Variants of a minibinder against Streptomyces pyridoxamine 5'-phosphate oxidase

Target, Streptomyces pyridoxamine 5'-phosphate oxidase: MMTERTGRPPQGTGRAEAARYTWPLERGEGLRLLTSVSLGRLFFTRRALPAVCPVHHVLDGDDIVFRLGDGAALAAVAPSSDGTGTVVAYEADAIDPDHHLGWSVVVTGYVHRVEDPAELRRYEPLLRHWAPQPTAGTLRISPELVTGFRFTAGRPAG

Starting binder, 66 residues: SKKVLLEFARAMKEAGGDNSNGEHYYVFQILYDHLKMDEDEDEKDAKEEALKVLKEMIDAYEEKNS

The site lay mostly on the target's β-strands. Binder helix 1 covered target Thr45, Val87, Ala89, Thr108, Tyr110 and Leu145, while helix 2 ran from target Pro50 past Phe43 to Ser104, Val106, Thr147 and Phe149. All structures and binding outcomes here were computed, not measured. Each mutant was made from, and compared with, the working design: the best binder up to that point, initially the starting sequence.

1. The first mutant combined M12L, Y32T, H34F and K36Y. Binder Met12 had touched target Thr45, and binder His34 had hydrogen-bonded to target Ser104 and Thr147; the other positions had no lasting contact. Predicted affinity was far lower, and no reliable binding pose emerged. Phenylalanine cannot make histidine's side-chain hydrogen bonds, which may have contributed.

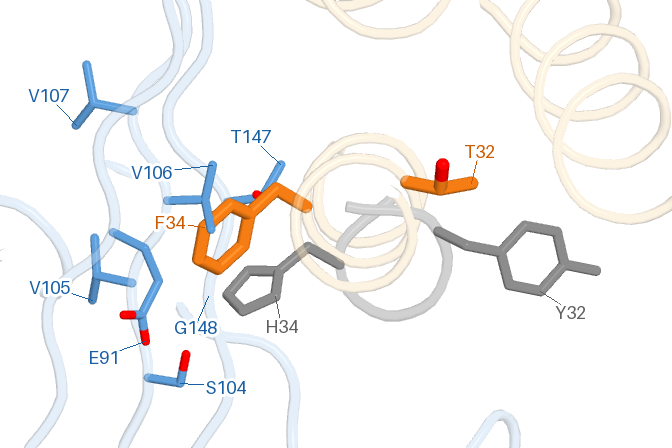
H34F and Y32T overlaid on the working design's pose near target Ser104, Val106 and Thr147, with old side chains gray, new ones orange and target residues blue. Each close-up shows one of several predicted models, with close polar atoms joined by dashes; only those that persist from model to model count as bonds in the text.

2. The changes were E7V, A15L, Y26A and D33L. Binder Glu7 had hydrogen-bonded to target Tyr110 and binder Ala15 had rested on target Leu49, while positions 26 and 33 made little contact. The mutant ranked far worse and could not be placed with confidence. Possibly leucine crowded the target loop beside position 15, or the Glu7 bond was missed.

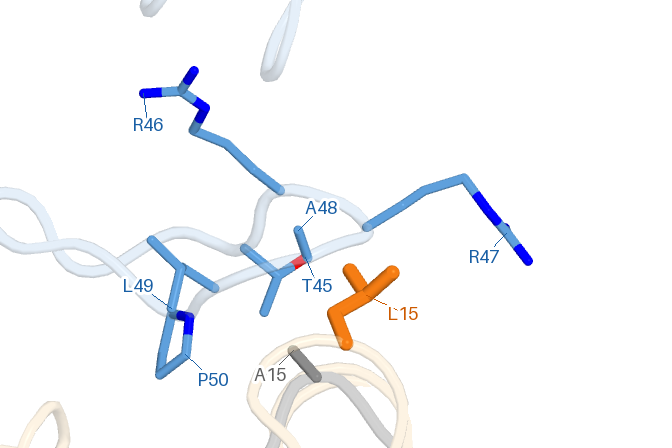
A15L on the working design's pose, beside target Thr45, Ala48 and Leu49.

3. K2R, L31K and H34N replaced residues that had touched target Leu145, Phe43 and the Ser104/Thr147 patch, respectively. This mutant scored far below the working design, with no dependable pose. Burying a charged lysine on a hydrophobic surface was a plausible cost, though it was not tested alone.

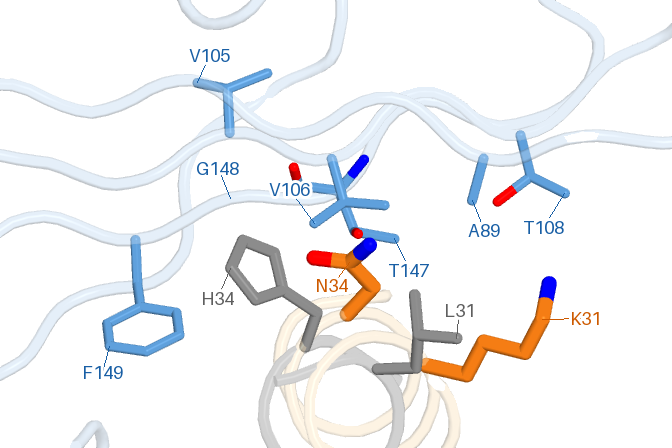
H34N and L31K on the working design's pose, near target Val106, Thr108 and Thr147.

4. E7Y, A11L and H34Y enlarged side chains that had met target Tyr110, Thr45 and Thr147, respectively. The set was expected to reduce affinity greatly. The binder's placement became uncertain, perhaps because the added bulk kept its helices from lying against the strands.

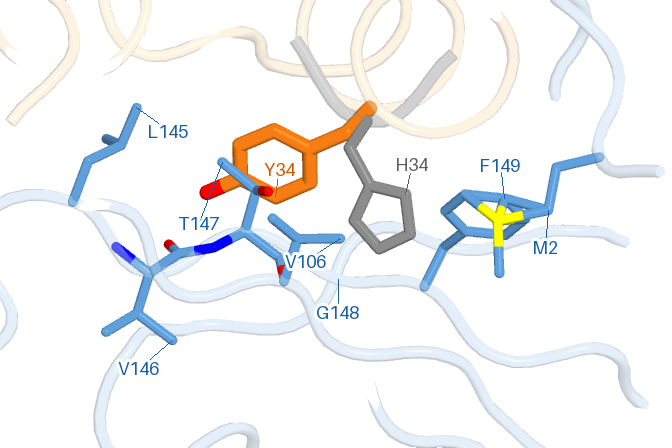
H34Y on the working design's pose, with target Val106, Thr147 and Phe149.

5. E7T and F8V came with E23M and D38R. Binder Phe8 had nestled among target Phe43, Phe44, Val87, Val88 and Ala89. Positions 7 and 23 had touched target Tyr110 and Val52, and position 38 had grazed target Thr147. The mutant ranked far worse and lacked a convincing pose. Valine was probably too short to fill the space left by the ring.

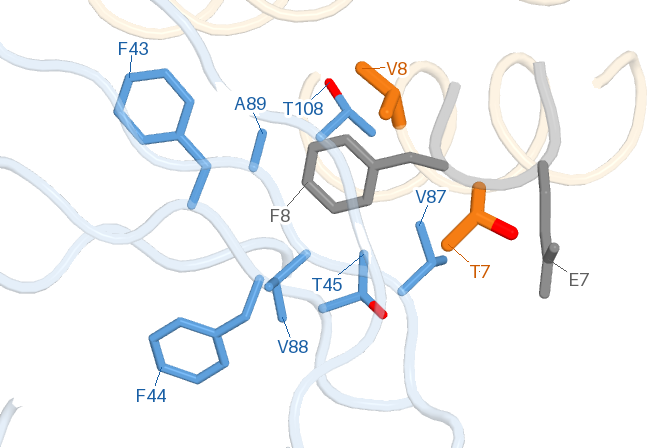
F8V and E7T on the working design's pose, near target Phe43, Val87 and Ala89.

6. This mutant carried S1Y, H24L and Y26I. Binder Ser1 and His24 had hydrogen-bonded to the backbones of target Glu144 and Pro50, while binder Tyr26 had no regular partner. Predicted affinity was lower. In a shifted pose, the new tyrosine lay on target Leu145 and the leucine on target Phe43 and Pro50. These nonpolar contacts apparently did not repay the lost hydrogen bonds and reduced packing along helix 1.

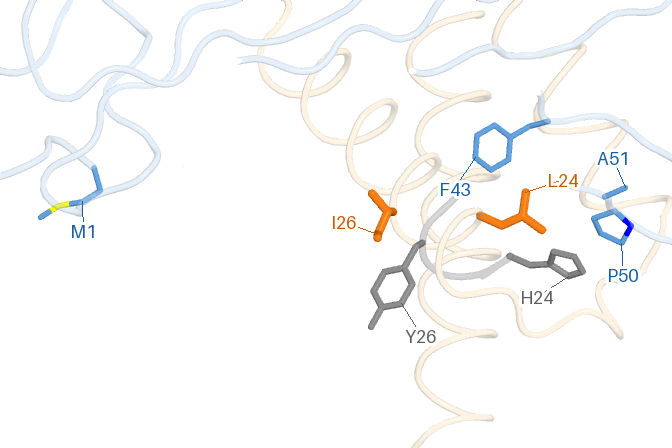
H24L and Y26I with target Phe43, Pro50 and Ala51.

7. L5V, F8R and D33N were made together. Binder Leu5 had lain against target Thr108 and Leu145, binder Phe8 had occupied the patch around target Val87, and binder Asp33 was peripheral. The mutant scored far below the working design and gave no trustworthy complex. Arginine's charge was likely a poor match for that nonpolar patch.

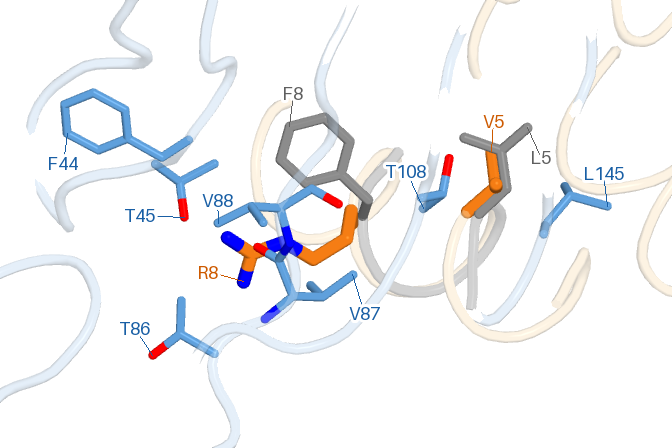
F8R and L5V on the working design's pose, near target Val87, Thr108 and Leu145.

8. The changes were V4H, F8V, Y26M and H34L. Binder Val4 had sat against target Thr108, Gly109 and Tyr110; binder Phe8 and His34 also had broad contacts, unlike Tyr26. Predicted affinity was much lower, and the pose was unresolved. Disturbing well-packed positions on both helices probably cost too much, but their shares could not be separated.

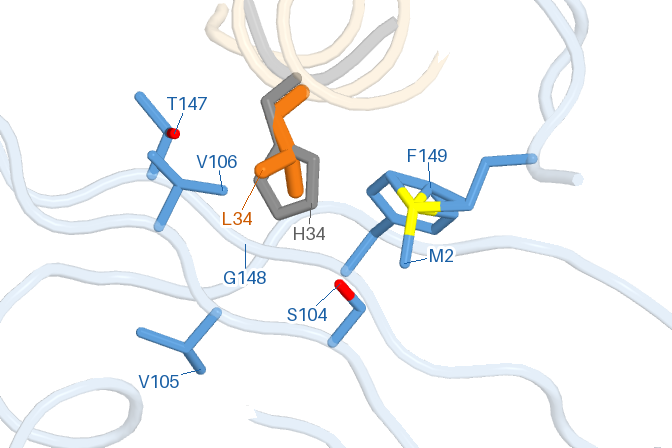
H34L on the working design's pose, with target Ser104, Val106 and Thr147.

9. K2Y, A15W and Y26V altered a lysine touching target Leu145, an alanine touching target Leu49 and a tyrosine without a steady partner. The mutant ranked far worse, with no reliable placement. As with leucine in mutant 2, a large side chain at position 15 may have lacked room.

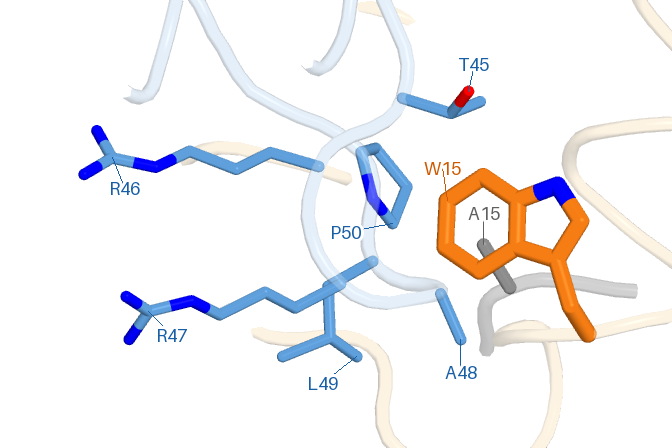
A15W beside target Thr45, Ala48, Leu49 and Pro50.

10. S20I, V27F, I30Y and H34S came next. Binder Ser20 had no lasting contact, binder Val27 and Ile30 had touched target Phe43, and binder His34 had bonded to target Ser104 and Thr147. Predicted affinity was higher, and this mutant became the working design. The pose shifted, with binder Phe27 spanning target Phe43, Ala89, Glu91 and Val106. Binder Tyr30 hydrogen-bonded to target Ser104 and lay against target Val106 and Phe149. The new serine touched only target Phe149, and the isoleucine brushed target Pro50. Broader coverage of the strands by helix 2 plausibly outweighed the loss of the histidine's bonds.

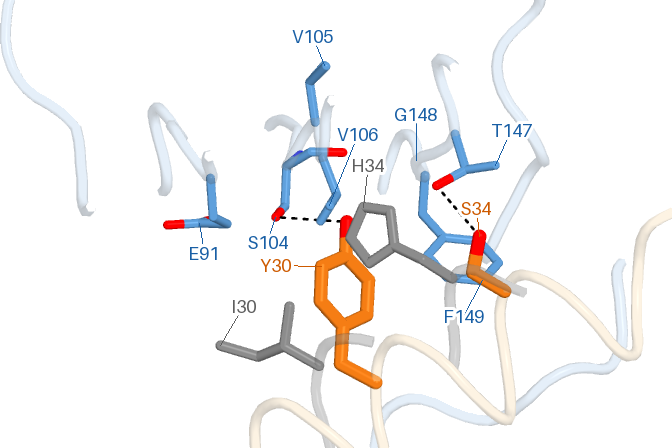
H34S and I30Y with target Ser104, Val106, Thr147 and Phe149.

11. This mutant combined L5E, A15L, E23D and F27G. Binder Leu5 had touched target Leu145, and binder Ala15 had shared a backbone hydrogen bond with target Leu49. Binder Glu23 had formed a salt bridge with target Arg41, and binder Phe27 had covered target Phe43 and Val106. The mutant scored far below the working design and had no settled pose. Among several possible causes, glycine removed a packing side chain and may have destabilized helix 2.

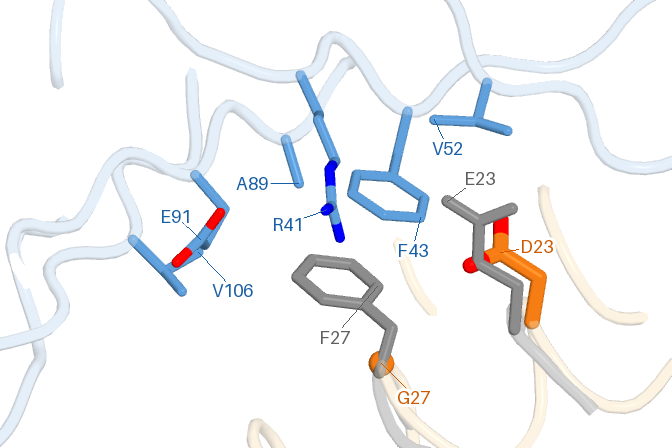
E23D and F27G on the working design's pose, near target Arg41, Phe43 and Val106.

12. F8M, E23D, F27G and Y30F altered both rings on target Phe43, the partner of target Arg41 and the tyrosine bonded to target Ser104. They were expected to reduce affinity sharply, and no credible complex resulted. Losing the packing at positions 8 and 27 together seemed the likeliest cause.

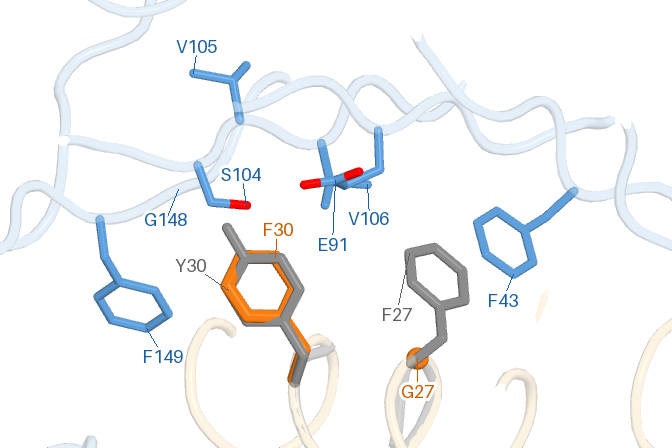
Y30F and F27G on the working design's pose, near target Phe43, Ser104 and Val106.

13. The changes were E7Y, M12F and M37Y. The glutamate had bonded to target Tyr110, binder Met12 had touched target Phe44, Thr45 and Pro50, and binder Met37 had touched target Pro24 and Phe149. The mutant ranked far worse, leaving its pose in doubt. Rigid rings may have fitted poorly where flexible chains had followed the surface.

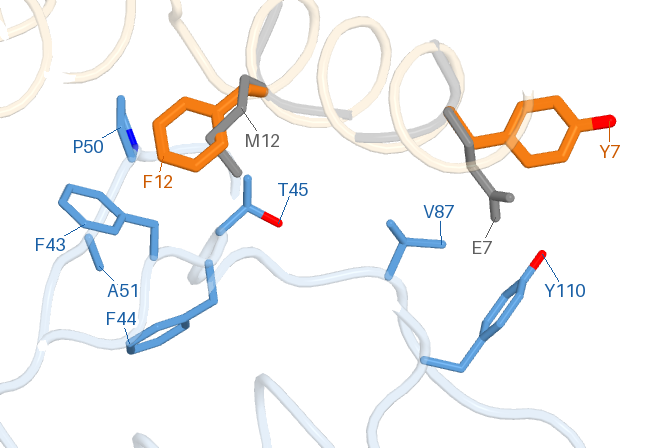
M12F and E7Y with target Phe44, Thr45, Pro50 and Tyr110.

14. D33Y, S34H and K44E were made together. Binder Asp33 had grazed target Phe149, binder Ser34 had rested on it, and binder Lys44, in helix 3, had no steady contact. Predicted affinity was lower. The histidine reached target Thr147, Gly148 and Phe149, the other new residues found no lasting partner, and binder Tyr30 lost its bond to the backbone of target Ser104. These contacts did not clearly explain the result.

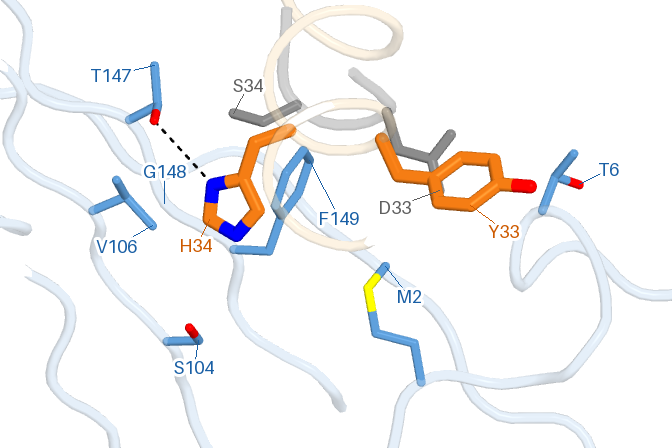
S34H and D33Y near target Thr147, Gly148 and Phe149.

15. S1G, K2M and L5Y changed the binder's amino end, where Ser1 had bonded to the backbone of target Glu144 and the other residues had lain by target Leu145. The mutant scored below the working design. Binder Tyr5 still touched target Leu145, but the backbone bond disappeared and binder Phe8 lost contact with target Thr108. Helix 1 may have been seated less closely.

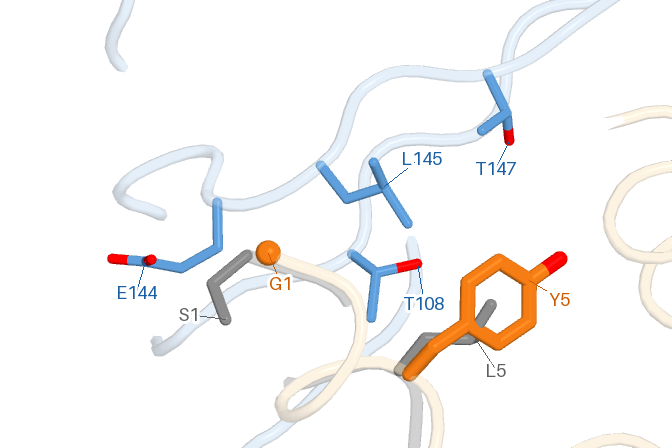
L5Y and S1G with target Thr108, Glu144 and Leu145.

16. F27V, L31Q and S34H all fell in helix 2. The phenylalanine had spanned target Phe43, Ala89, Glu91 and Val106, the leucine had touched target Val106, and the serine target Phe149. The mutant ranked better and became the working design. Binder Val27 kept the ring's partners except target Ala89, and binder Gln31 stayed on target Val106 while hydrogen-bonding to target Thr108. Binder His34 met target Pro24, Leu25, Thr147 and Phe149 and bonded to the backbone of target Gly148. Binder Tyr30 lost its bonds to target Ser104 but reached target Phe151. The new polar contacts probably helped, although mutant 14 suggested that any benefit of S34H depended on the accompanying changes.

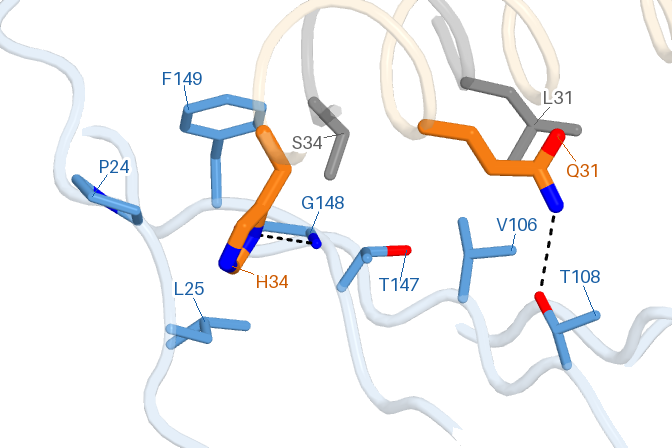
S34H and L31Q with target Pro24, Val106, Thr108 and Gly148.

17. This mutant carried S1L, F8I, A11E and G17S. Binder Ser1 had bonded to target Glu144, binder Phe8 had sat among target Phe43, Val87 and Ala89, and binder Ala11 and Gly17 had only skimmed the surface. Predicted affinity was far lower, with no dependable pose. Isoleucine probably could not match the ring's reach, and the nearby glutamate may have added a cost.

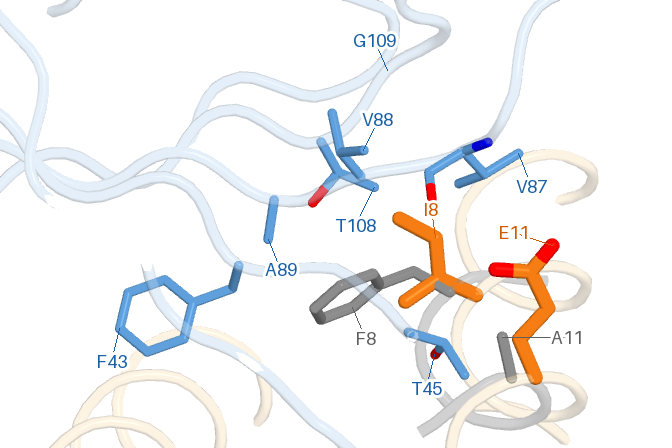
F8I and A11E on the working design's pose, near target Phe43, Thr45 and Val87.

18. H34Y and M37Y came with K44E. Binder His34 and Met37 had both touched target Pro24 and Phe149, the histidine also bonding to target Gly148, while binder Lys44 had no regular partner. The mutant ranked far worse. Binder Tyr34 retained only target Thr147 and binder Tyr37 only target Phe149, and helix 1 lost packing against target Thr45, Gly109 and Tyr110. The larger rings may have unsettled the whole interface.

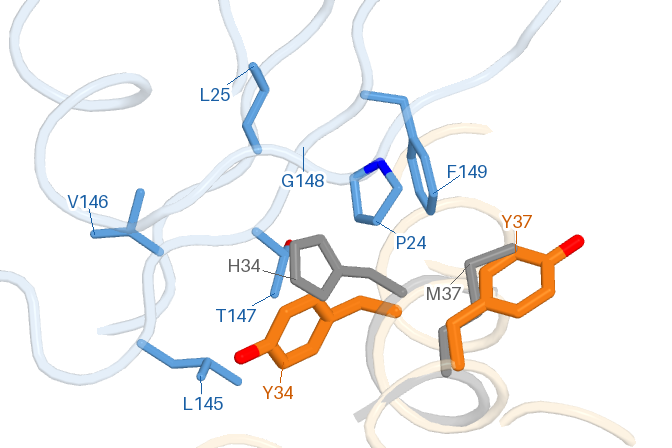
H34Y and M37Y on the working design's pose, near target Pro24, Thr147 and Phe149.

The best design overall was mutant 16: SKKVLLEFARAMKEAGGDNINGEHYYVFQYQYDHLKMDEDEDEKDAKEEALKVLKEMIDAYEEKNS

It ranked far better than the start and had a confidently predicted interface. Its net changes were S20I, I30Y and L31Q, since positions 27 and 34 had returned to their starting residues.

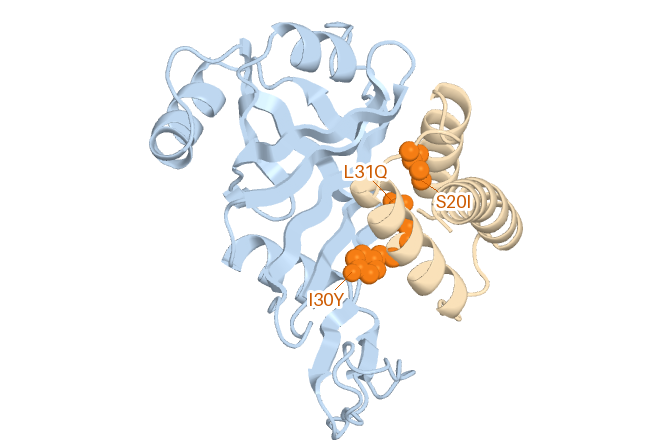
The final complex, with the target pale blue, the binder pale orange and side chains that differ from the start as orange spheres.

The predictions favored two helices lying closely on the target's strands, with hydrophobic packing around target Phe43 and Val106 supported by hydrogen bonds. On helix 1, this meant phenylalanine at position 8, aliphatic Val4 and Leu5, flexible Met12 and small Ala15, with binder Ser1 and Glu7 bonding to target Glu144 and Tyr110. On helix 2, it meant His24 for a bond to the target backbone, valine or phenylalanine at 27, and Tyr30 across target Val106 and Phe149. Binder Gln31 and His34 supplied bonds to target Thr108 and Gly148, and binder Met37 covered target Pro24.

The predictions disfavored mutants that replaced binder Phe8, enlarged position 15, put glycine at 27 or lysine at 31, or placed phenylalanine or tyrosine at 34 or tyrosine at 37. Every mutant carried several changes, so each of these preferences remained an inference from combinations.